# Mutating a nanobody against ribosomal protein uL30

The target is large ribosomal subunit protein uL30 from a Nitrososphaeria archaeon.

Target sequence: MSEEPRCLLVVRLRGPSGTSEEIEYSLRLIRLKRSNWATLVRNEPSQLGLLRKVAPYVTWGEPDPKVLAAVLEKRAETWNGVPKEKAYEELGCRDALELATKVCSGEIDLKALWFRFKPYFRLHPPKGGLKRSIKRFYGDKGEAGYRGPAINDLVIRMV

Starting nanobody, numbered sequentially along the chain: QVQLQESGGGLVQAGGSLRLSCAASGTINSINTMGWYRQAPGKERELVASITGVGYAKYADSVKGRFTISRDNAKNTVYLQMNSLKPEDTAVYYCAVRIVINPATYEKKRYWGQGTQVTVSS

Structure prediction before any mutation:
Amino acid sequence: MSEEPRCLLVVRLRGPSGTSEEIEYSLRLIRLKRSNWATLVRNEPSQLGLLRKVAPYVTWGEPDPKVLAAVLEKRAETWNGVPKEKAYEELGCRDALELATKVCSGEIDLKALWFRFKPYFRLHPPKGGLKRSIKRFYGDKGEAGYRGPAINDLVIRMV
Amino acid sequence: QVQLQESGGGLVQAGGSLRLSCAASGTINSINTMGWYRQAPGKERELVASITGVGYAKYADSVKGRFTISRDNAKNTVYLQMNSLKPEDTAVYYCAVRIVINPATYEKKRYWGQGTQVTVSS
């Protein structure tokens, strides 16, 4: 039904301290074990259900290939210490930008991506900090929940 | 409430060009996608082009290479540049936007413009 995007960039804002077991379990299902970790999820009903359940603890939006490429270069981790250049080649890509572009378009499936890269990105806290409360939703004087393309402005400050 | 203001339609000779625009206003949290649909008499409404907030565009096969969609996120405005127009492009063109109306639940709603007539004469 949705023609684009094929995936969503998700960042965890609130850490495990004081978080219920049910919420923490749901965050673990999408691989977000700590604050400032990020991942990609499919833009599909089951994944959207998980996002809605944990919405007060995360923020998400549509990835920009240039920003995702920066994340891949600076923060992504491969399995077994494989050099990133080899991982790009094994996915049929020359570099991080080509890979990010194909992931955003859906030409490369997330399953294939996670076969080569760990399914989480350990990001730095955002340079300059957050501007609003992490206990309120985006658009309501807060940071949580869906923020659309603004996710890329946040993530670039965390790479 | 969301309002869509469409403009740019009209009468043009085959081979000519038109530029449609559509501005979204009102209570808007975040626009997910924007696009254009068209409906000719006796036919179903069909997607012409759509574009995401990060600029990823999709086109119907019948308009590829002739139409270009673009978007100004600061103005919540979508444009459709229509070149090399053909009589079969004659239709009412509708702006459509999909808005995330609740960022906590990711609930989305699609809004439609009133439509603008595009007529391409031989």
């Amino acid at each position: 039904m949705s023609e684009e995007p094929r995936c969503l960039l998700v960042v965890r804002l609130r850490g495990p301290s004081g978080t219920s077991e049910e919420i923490e379990y749901s965050l673990r299902l999408i691989r977000l074990k700590r604050s400032n970790w990020a991942t990609l999820v499919r833009n599909e009903p089951s994944q959207l259900g998980l996002l809605r359940k944990v919405a007060p603890y995360v923020t998400w939006g549509e990835p920009d290939p240039k920003v995702l490429a920066a994340v891949l270069e600076k923060r992504a981790e491969t399995w077994n210490g494989v050099p990133k250049e080899k991982a790009y080649e094994e996915l049929g890509c020359r570099d991080a930008l080509e890979l990010a572009t194909k992931v955003c378009s859906g030409e490369i499936d997330l399953k294939a991506l996670w076969f080569r890269f760990k399914p989480y990105f350990r990001l730095h806290p955002p340079k300059g900090g957050l501007k609003r409360s992490i206990k309120r939703f985006y658009g309501d004087k807060g940071e949580a929940g869906y923020r659309g393309p603004a996710i890329n402005d946040l993530v670039i400050r965390m790479v | 409430q969301v309002q869509l203001q469409e403009s740019g339609g009209g009468l043009v000779q085959a081979g000519g060009s038109l530029r449609l625009s559509c501005a979204a206003s009102g209570t808007i949290n975040s626009i997910n996608t924007m696009g254009w649909y068209r409906q000719a008499p006796g036919k179903e409404r069909e997607l012409v082009a759509s574009i995401t907030g990060v600029g990823y565009a999709k086109y119907a096969d019948s308009v590829k290479g002739r139409f270009t969609i673009s978007r100004d996120n600061a103005k919540n405005t979508v444009y459709l540049q229509m070149n090399s127009l053909k009589p079969e492009d004659t239709a009412v063109y509708y702006c459509a936007v999909r808005i995330v109306i609740n960022p906590a639940t990711y609930e989305k709603k699609r809004y439609w413009g009133q439509g603008t007539q595009v007529t391409v004469s031989s």

All structures and binding effects here are computed predictions, and none has been measured in an experiment.

## Y106F

Q: What happens when Y106, in the binder's CDR3 loop, loses its hydroxyl?

A: Y106F is predicted to weaken binding. Tyrosine rests against target L8, L48, W60 and Y146, while the mutant cannot be placed reliably. Phenylalanine keeps the ring and no hydrogen bond is modelled for the hydroxyl, so the contacts leave this unexplained. The starting design remains the incumbent, our best so far.

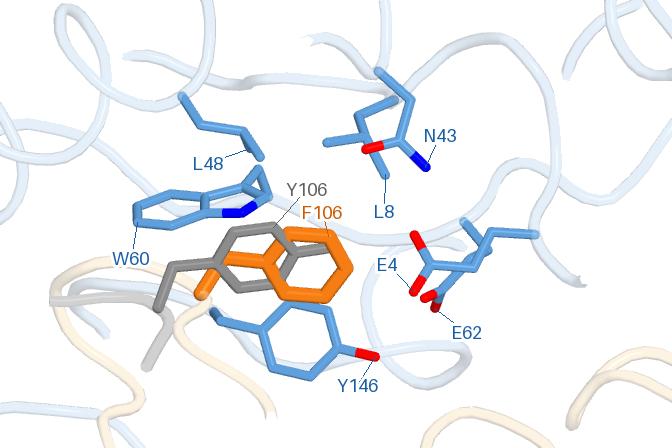
Y106F, with the old side chain in gray, the new in orange, and target residues including L8, L48, W60 and Y146 in blue. Here and below, any dashes link polar atoms that lie close in one sampled model; only those that persist from model to model count as bonds in the text.

## Y106I

Q: How does a branched aliphatic side chain fare at the same position?

A: Y106I is expected to hurt, and the incumbent stays. No dependable binding arrangement emerges. Isoleucine is hydrophobic, but it may be too short to span the target's leucines and aromatic rings as tyrosine does.

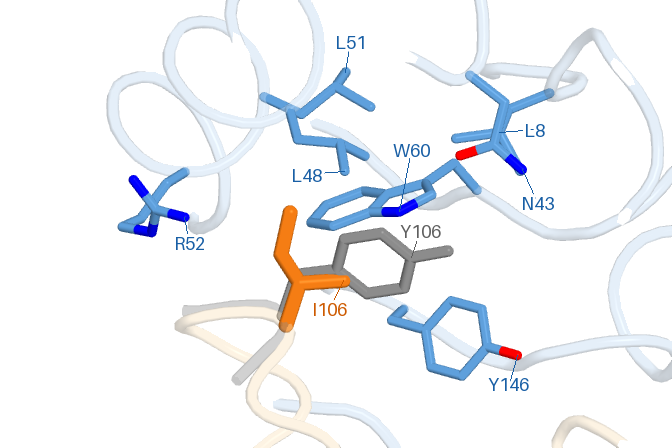
Y106I among target residues including L8, L48, W60 and Y146.

## A104V/Y106R

Q: What if CDR3 takes valine at 104 and arginine at 106?

A: This mutant is expected to be a weaker binder and is dropped. In the incumbent, A104 touches target F137 and Y106 covers a largely nonpolar patch. The mutant's placement is uncertain. Burying a charge in that patch could be costly, though the two mutations' effects cannot be separated.

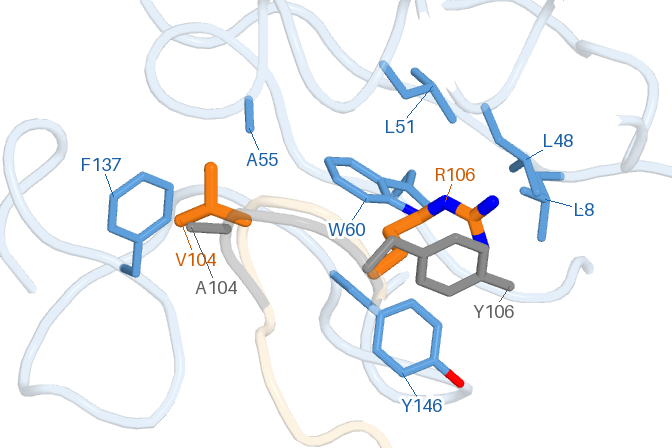
A104V/Y106R laid onto the earlier design's pose, near target L8, L48, W60, F137 and Y146.

## P103R

Q: What does arginine do in place of CDR3's proline?

A: The modelled interface improves with P103R. Proline lies against target Y146, and their backbones share a hydrogen bond. Arginine keeps both interactions, adds a hydrogen bond to that residue's backbone and reaches target Y138. Its long stem and polar tip probably suit a site offering both aromatic rings and exposed backbone. This mutant becomes the incumbent.

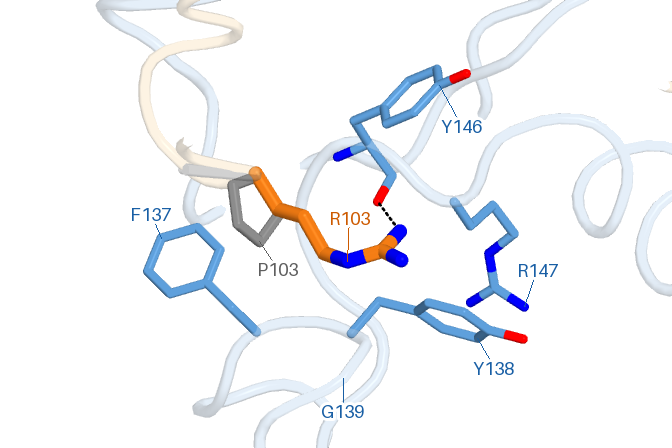
P103R beside target F137, Y138, G139, Y146 and R147.

## T105H

Q: How does histidine compare with threonine at CDR3 position 105?

A: T105H is predicted to weaken binding, so threonine stays. T105 leans on target R52, whereas the mutant has no trustworthy placement. A bulkier ring may fit poorly beside that arginine.

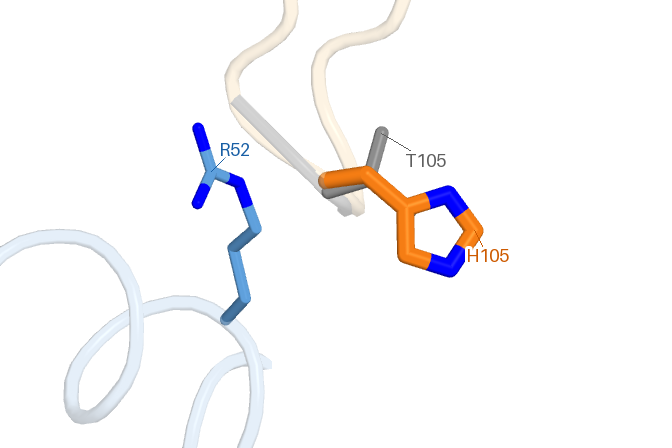
T105H next to target R52.

## Y106W

Q: What about a larger aromatic ring at binder position 106?

A: With Y106W, the modelled interface deteriorates sharply. Tyrosine's packing against target L8, L48, W60 and Y146 gives way to an unresolved arrangement. Since phenylalanine and isoleucine also fall short, the patch seems to select for more than size or hydrophobicity. The incumbent stands.

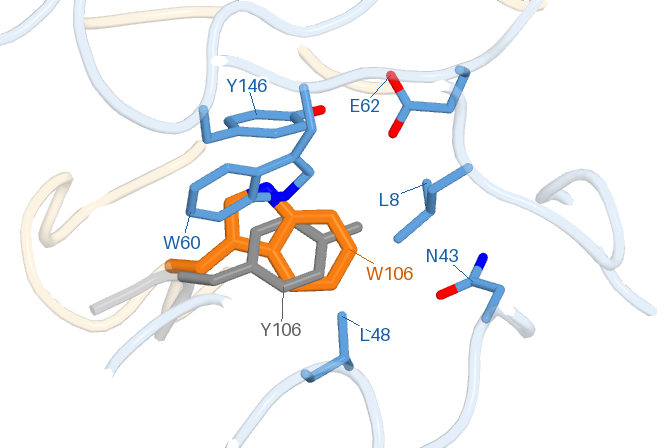
Y106W surrounded by target residues including L8, L48, W60 and Y146.

## Y56V

Q: What follows from trading CDR2's tyrosine at 56 for valine?

A: Y56V is expected to help. Tyrosine contacts only target S105, while valine also nestles against P65 and C104. Elsewhere, binder T33 and T52 gain contacts with target E4 and P5, respectively. The compact side chain may let the nanobody settle closer. Y56V joins P103R in the incumbent.

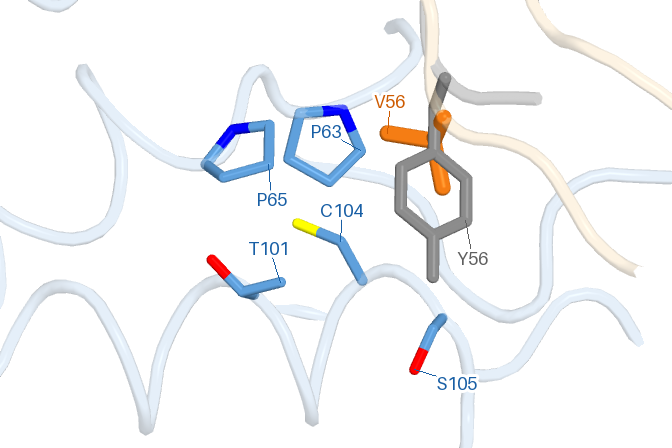
Y56V near target P63, P65, T101, C104 and S105.

## G53E

Q: What if the glycine at CDR2 position 53 becomes glutamate?

A: The G53E mutant is expected to be a much weaker binder and is set aside. Glycine only grazes target P149, and the mutant finds no reliable fit. Glutamate's length or charge may be unwelcome here.

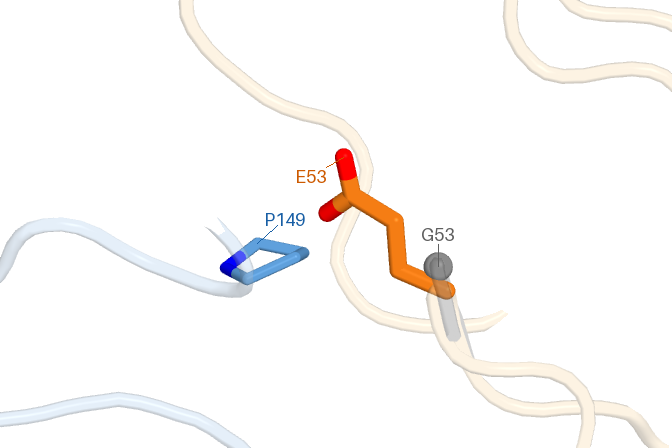
G53E beside target P149.

## T52I

Q: How does isoleucine fare at neighboring CDR2 position 52?

A: T52I is predicted to weaken binding greatly. Threonine sits against target P5, but the mutant's contacts cannot be assigned with confidence. Both side chains are beta-branched, so the extra bulk or missing hydroxyl may be responsible. The incumbent keeps T52.

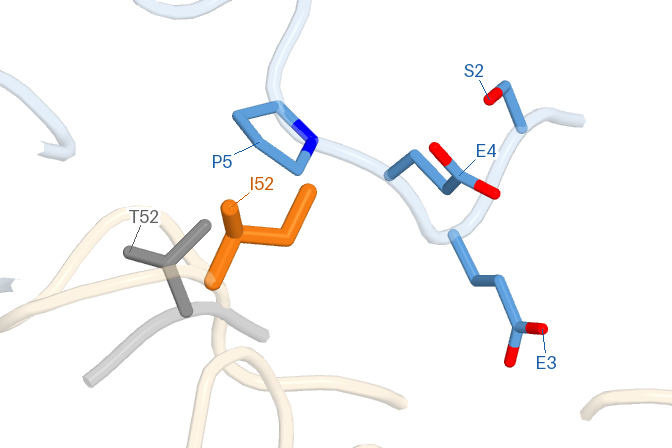
T52I alongside target S2, E3, E4 and P5.

## Y106N/R110L

Q: What comes of pairing asparagine at 106 with leucine at 110 in CDR3?

A: The pair is expected to hurt substantially, and neither mutation is kept. In the incumbent, Y106 covers the hydrophobic patch and R110 forms a salt bridge with target E3. The mutant has no clear placement. Asparagine lacks the ring and leucine lacks the charge, so either or both could contribute.

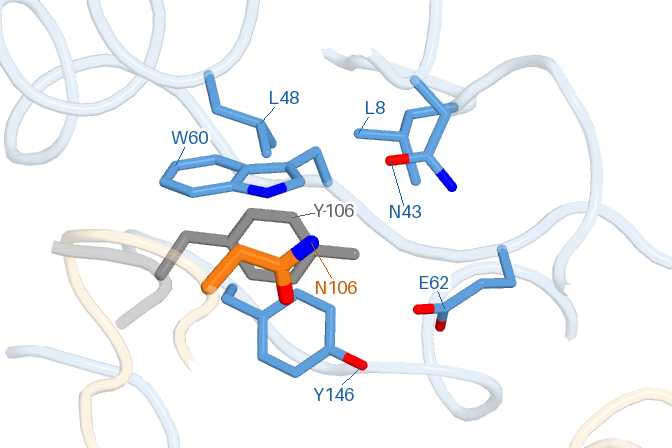
Y106N with target residues including L8, L48, W60 and Y146.

## N32R

Q: What does arginine do at position 32 in CDR1?

A: The modelled interface deteriorates markedly with N32R. Asparagine touches target P5 and hydrogen-bonds to E62 and Y146. Arginine makes no lasting contact, and binder T33 loses its packing against target E4. Despite the nearby acidic residues, arginine may simply be too long. The incumbent is unchanged.

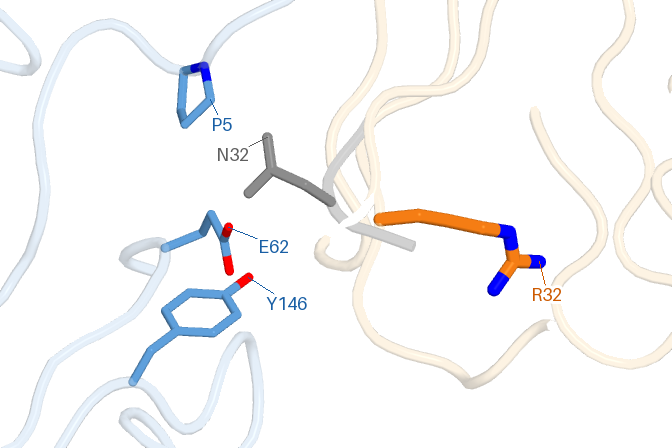
N32R near target P5, E62 and Y146.

## N32V

Q: What does valine do at that same CDR1 position?

A: N32V is predicted to strengthen binding, and it enters the incumbent. Valine keeps the contact with target P5 but gives up asparagine's hydrogen bonds, and binder T33 again parts from target E4. The contacts alone do not explain the gain. Perhaps a small nonpolar group costs less to bury beside proline than an amide does.

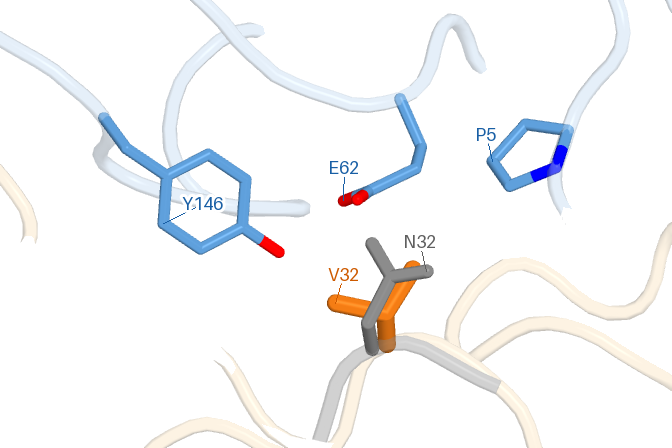
N32V near target P5, E62 and Y146.

## G53S/K58D

Q: What happens when CDR2 receives serine at 53 and aspartate at 58?

A: This mutant is expected to be a stronger binder and becomes the incumbent. Where glycine merely brushes target P149, serine packs against it and hydrogen-bonds to target E62, an acid that might have repelled glutamate in G53E.

At binder position 58, lysine's hydrogen bonds to the backbone of target S2 and E4 give way to packing against M1 and a salt bridge with R6. Binder T33 also gains a hydrogen bond to target E3's backbone and contacts with E4 and P5. Both mutations look chemically well matched, but neither can be credited alone.

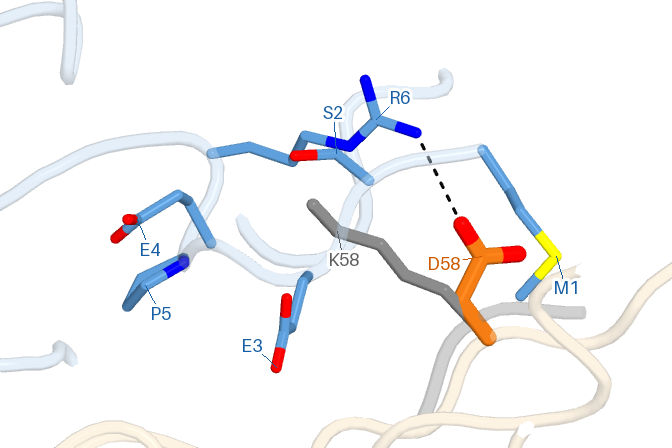
K58D beside target residues M1 through R6.

## N102S

Q: What is the effect of serine at CDR3 position 102?

A: N102S leaves predicted binding about the same. Neither asparagine nor serine holds a consistent contact with the target, which probably explains the indifference. The incumbent retains N102.

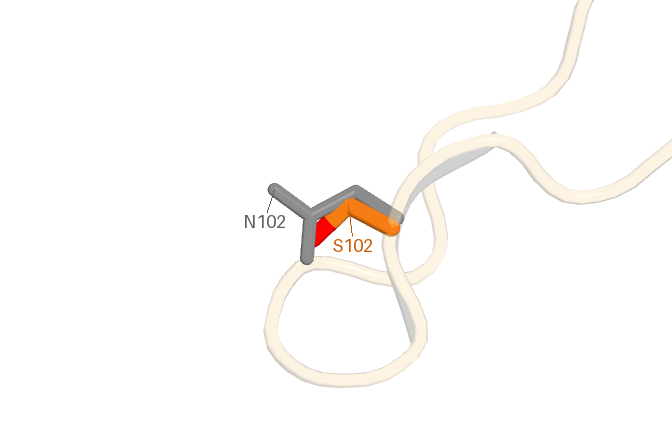
N102S, with no target residue close enough to draw.

## D58Y/Y106S

Q: How does tyrosine at CDR2 position 58 combine with serine at CDR3 position 106?

A: The combination is predicted to weaken binding severely, so the incumbent stays. The mutant cannot be positioned with any certainty. Tyrosine cannot reproduce D58's salt bridge to target R6, and serine offers little to the hydrophobic patch. Each loss is a plausible cause.

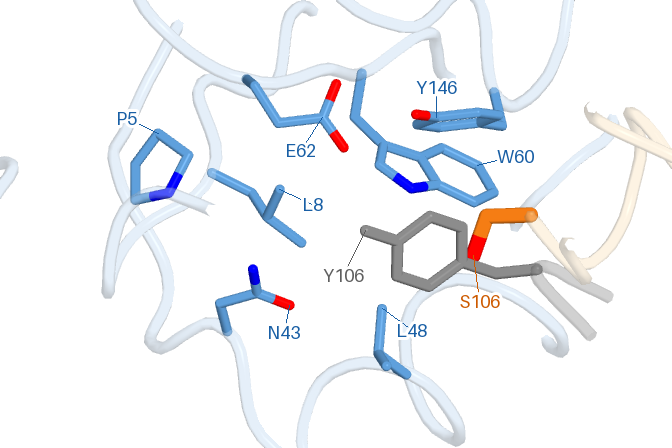
Y106S among target residues including L8, L48, W60 and Y146.

## N32V/G53S/Y56V/K58D/P103R

The best design carries these five mutations. It is expected to be a much stronger binder than the starting nanobody, and its interface is modelled with confidence.

Final sequence: QVQLQESGGGLVQAGGSLRLSCAASGTINSIVTMGWYRQAPGKERELVASITSVGVADYADSVKGRFTISRDNAKNTVYLQMNSLKPEDTAVYYCAVRIVINRATYEKKRYWGQGTQVTVSS

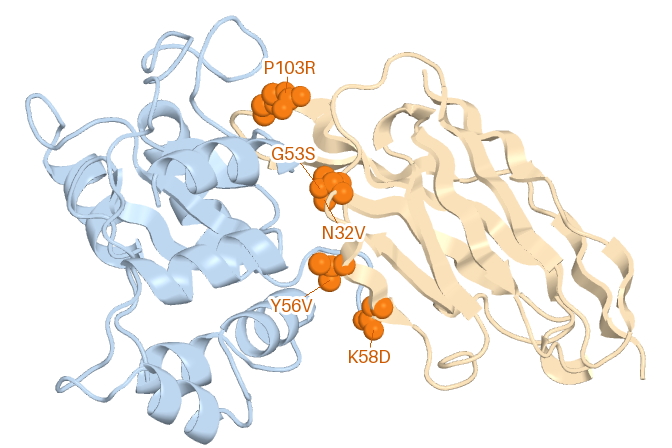
The final complex, with the target in pale blue, the binder in pale orange and the mutated side chains as orange spheres.

## What uL30 wants from a binder

In CDR3, the predictions favor tyrosine at 106 against target L8, L48, W60 and Y146. Every mutant replacing it fares worse, even with another aromatic ring. They also favor arginine at 103, which engages target Y138 and Y146.

In CDR1 and CDR2, compact side chains do best: valine at 32 and threonine at 52 against target P5, and valine at 56 against target P65 and C104. Serine at 53 and aspartate at 58 are favored as a pair, meeting target E62 and R6. The model also matches target E3 and E4 with positive charges from binder R98, K108 and R110, though none of these is tested alone.

The predictions argue against replacing binder Y106, and against the bulkier or charged choices tried at other contacts: arginine at 32, isoleucine at 52, glutamate at 53 and histidine at 105.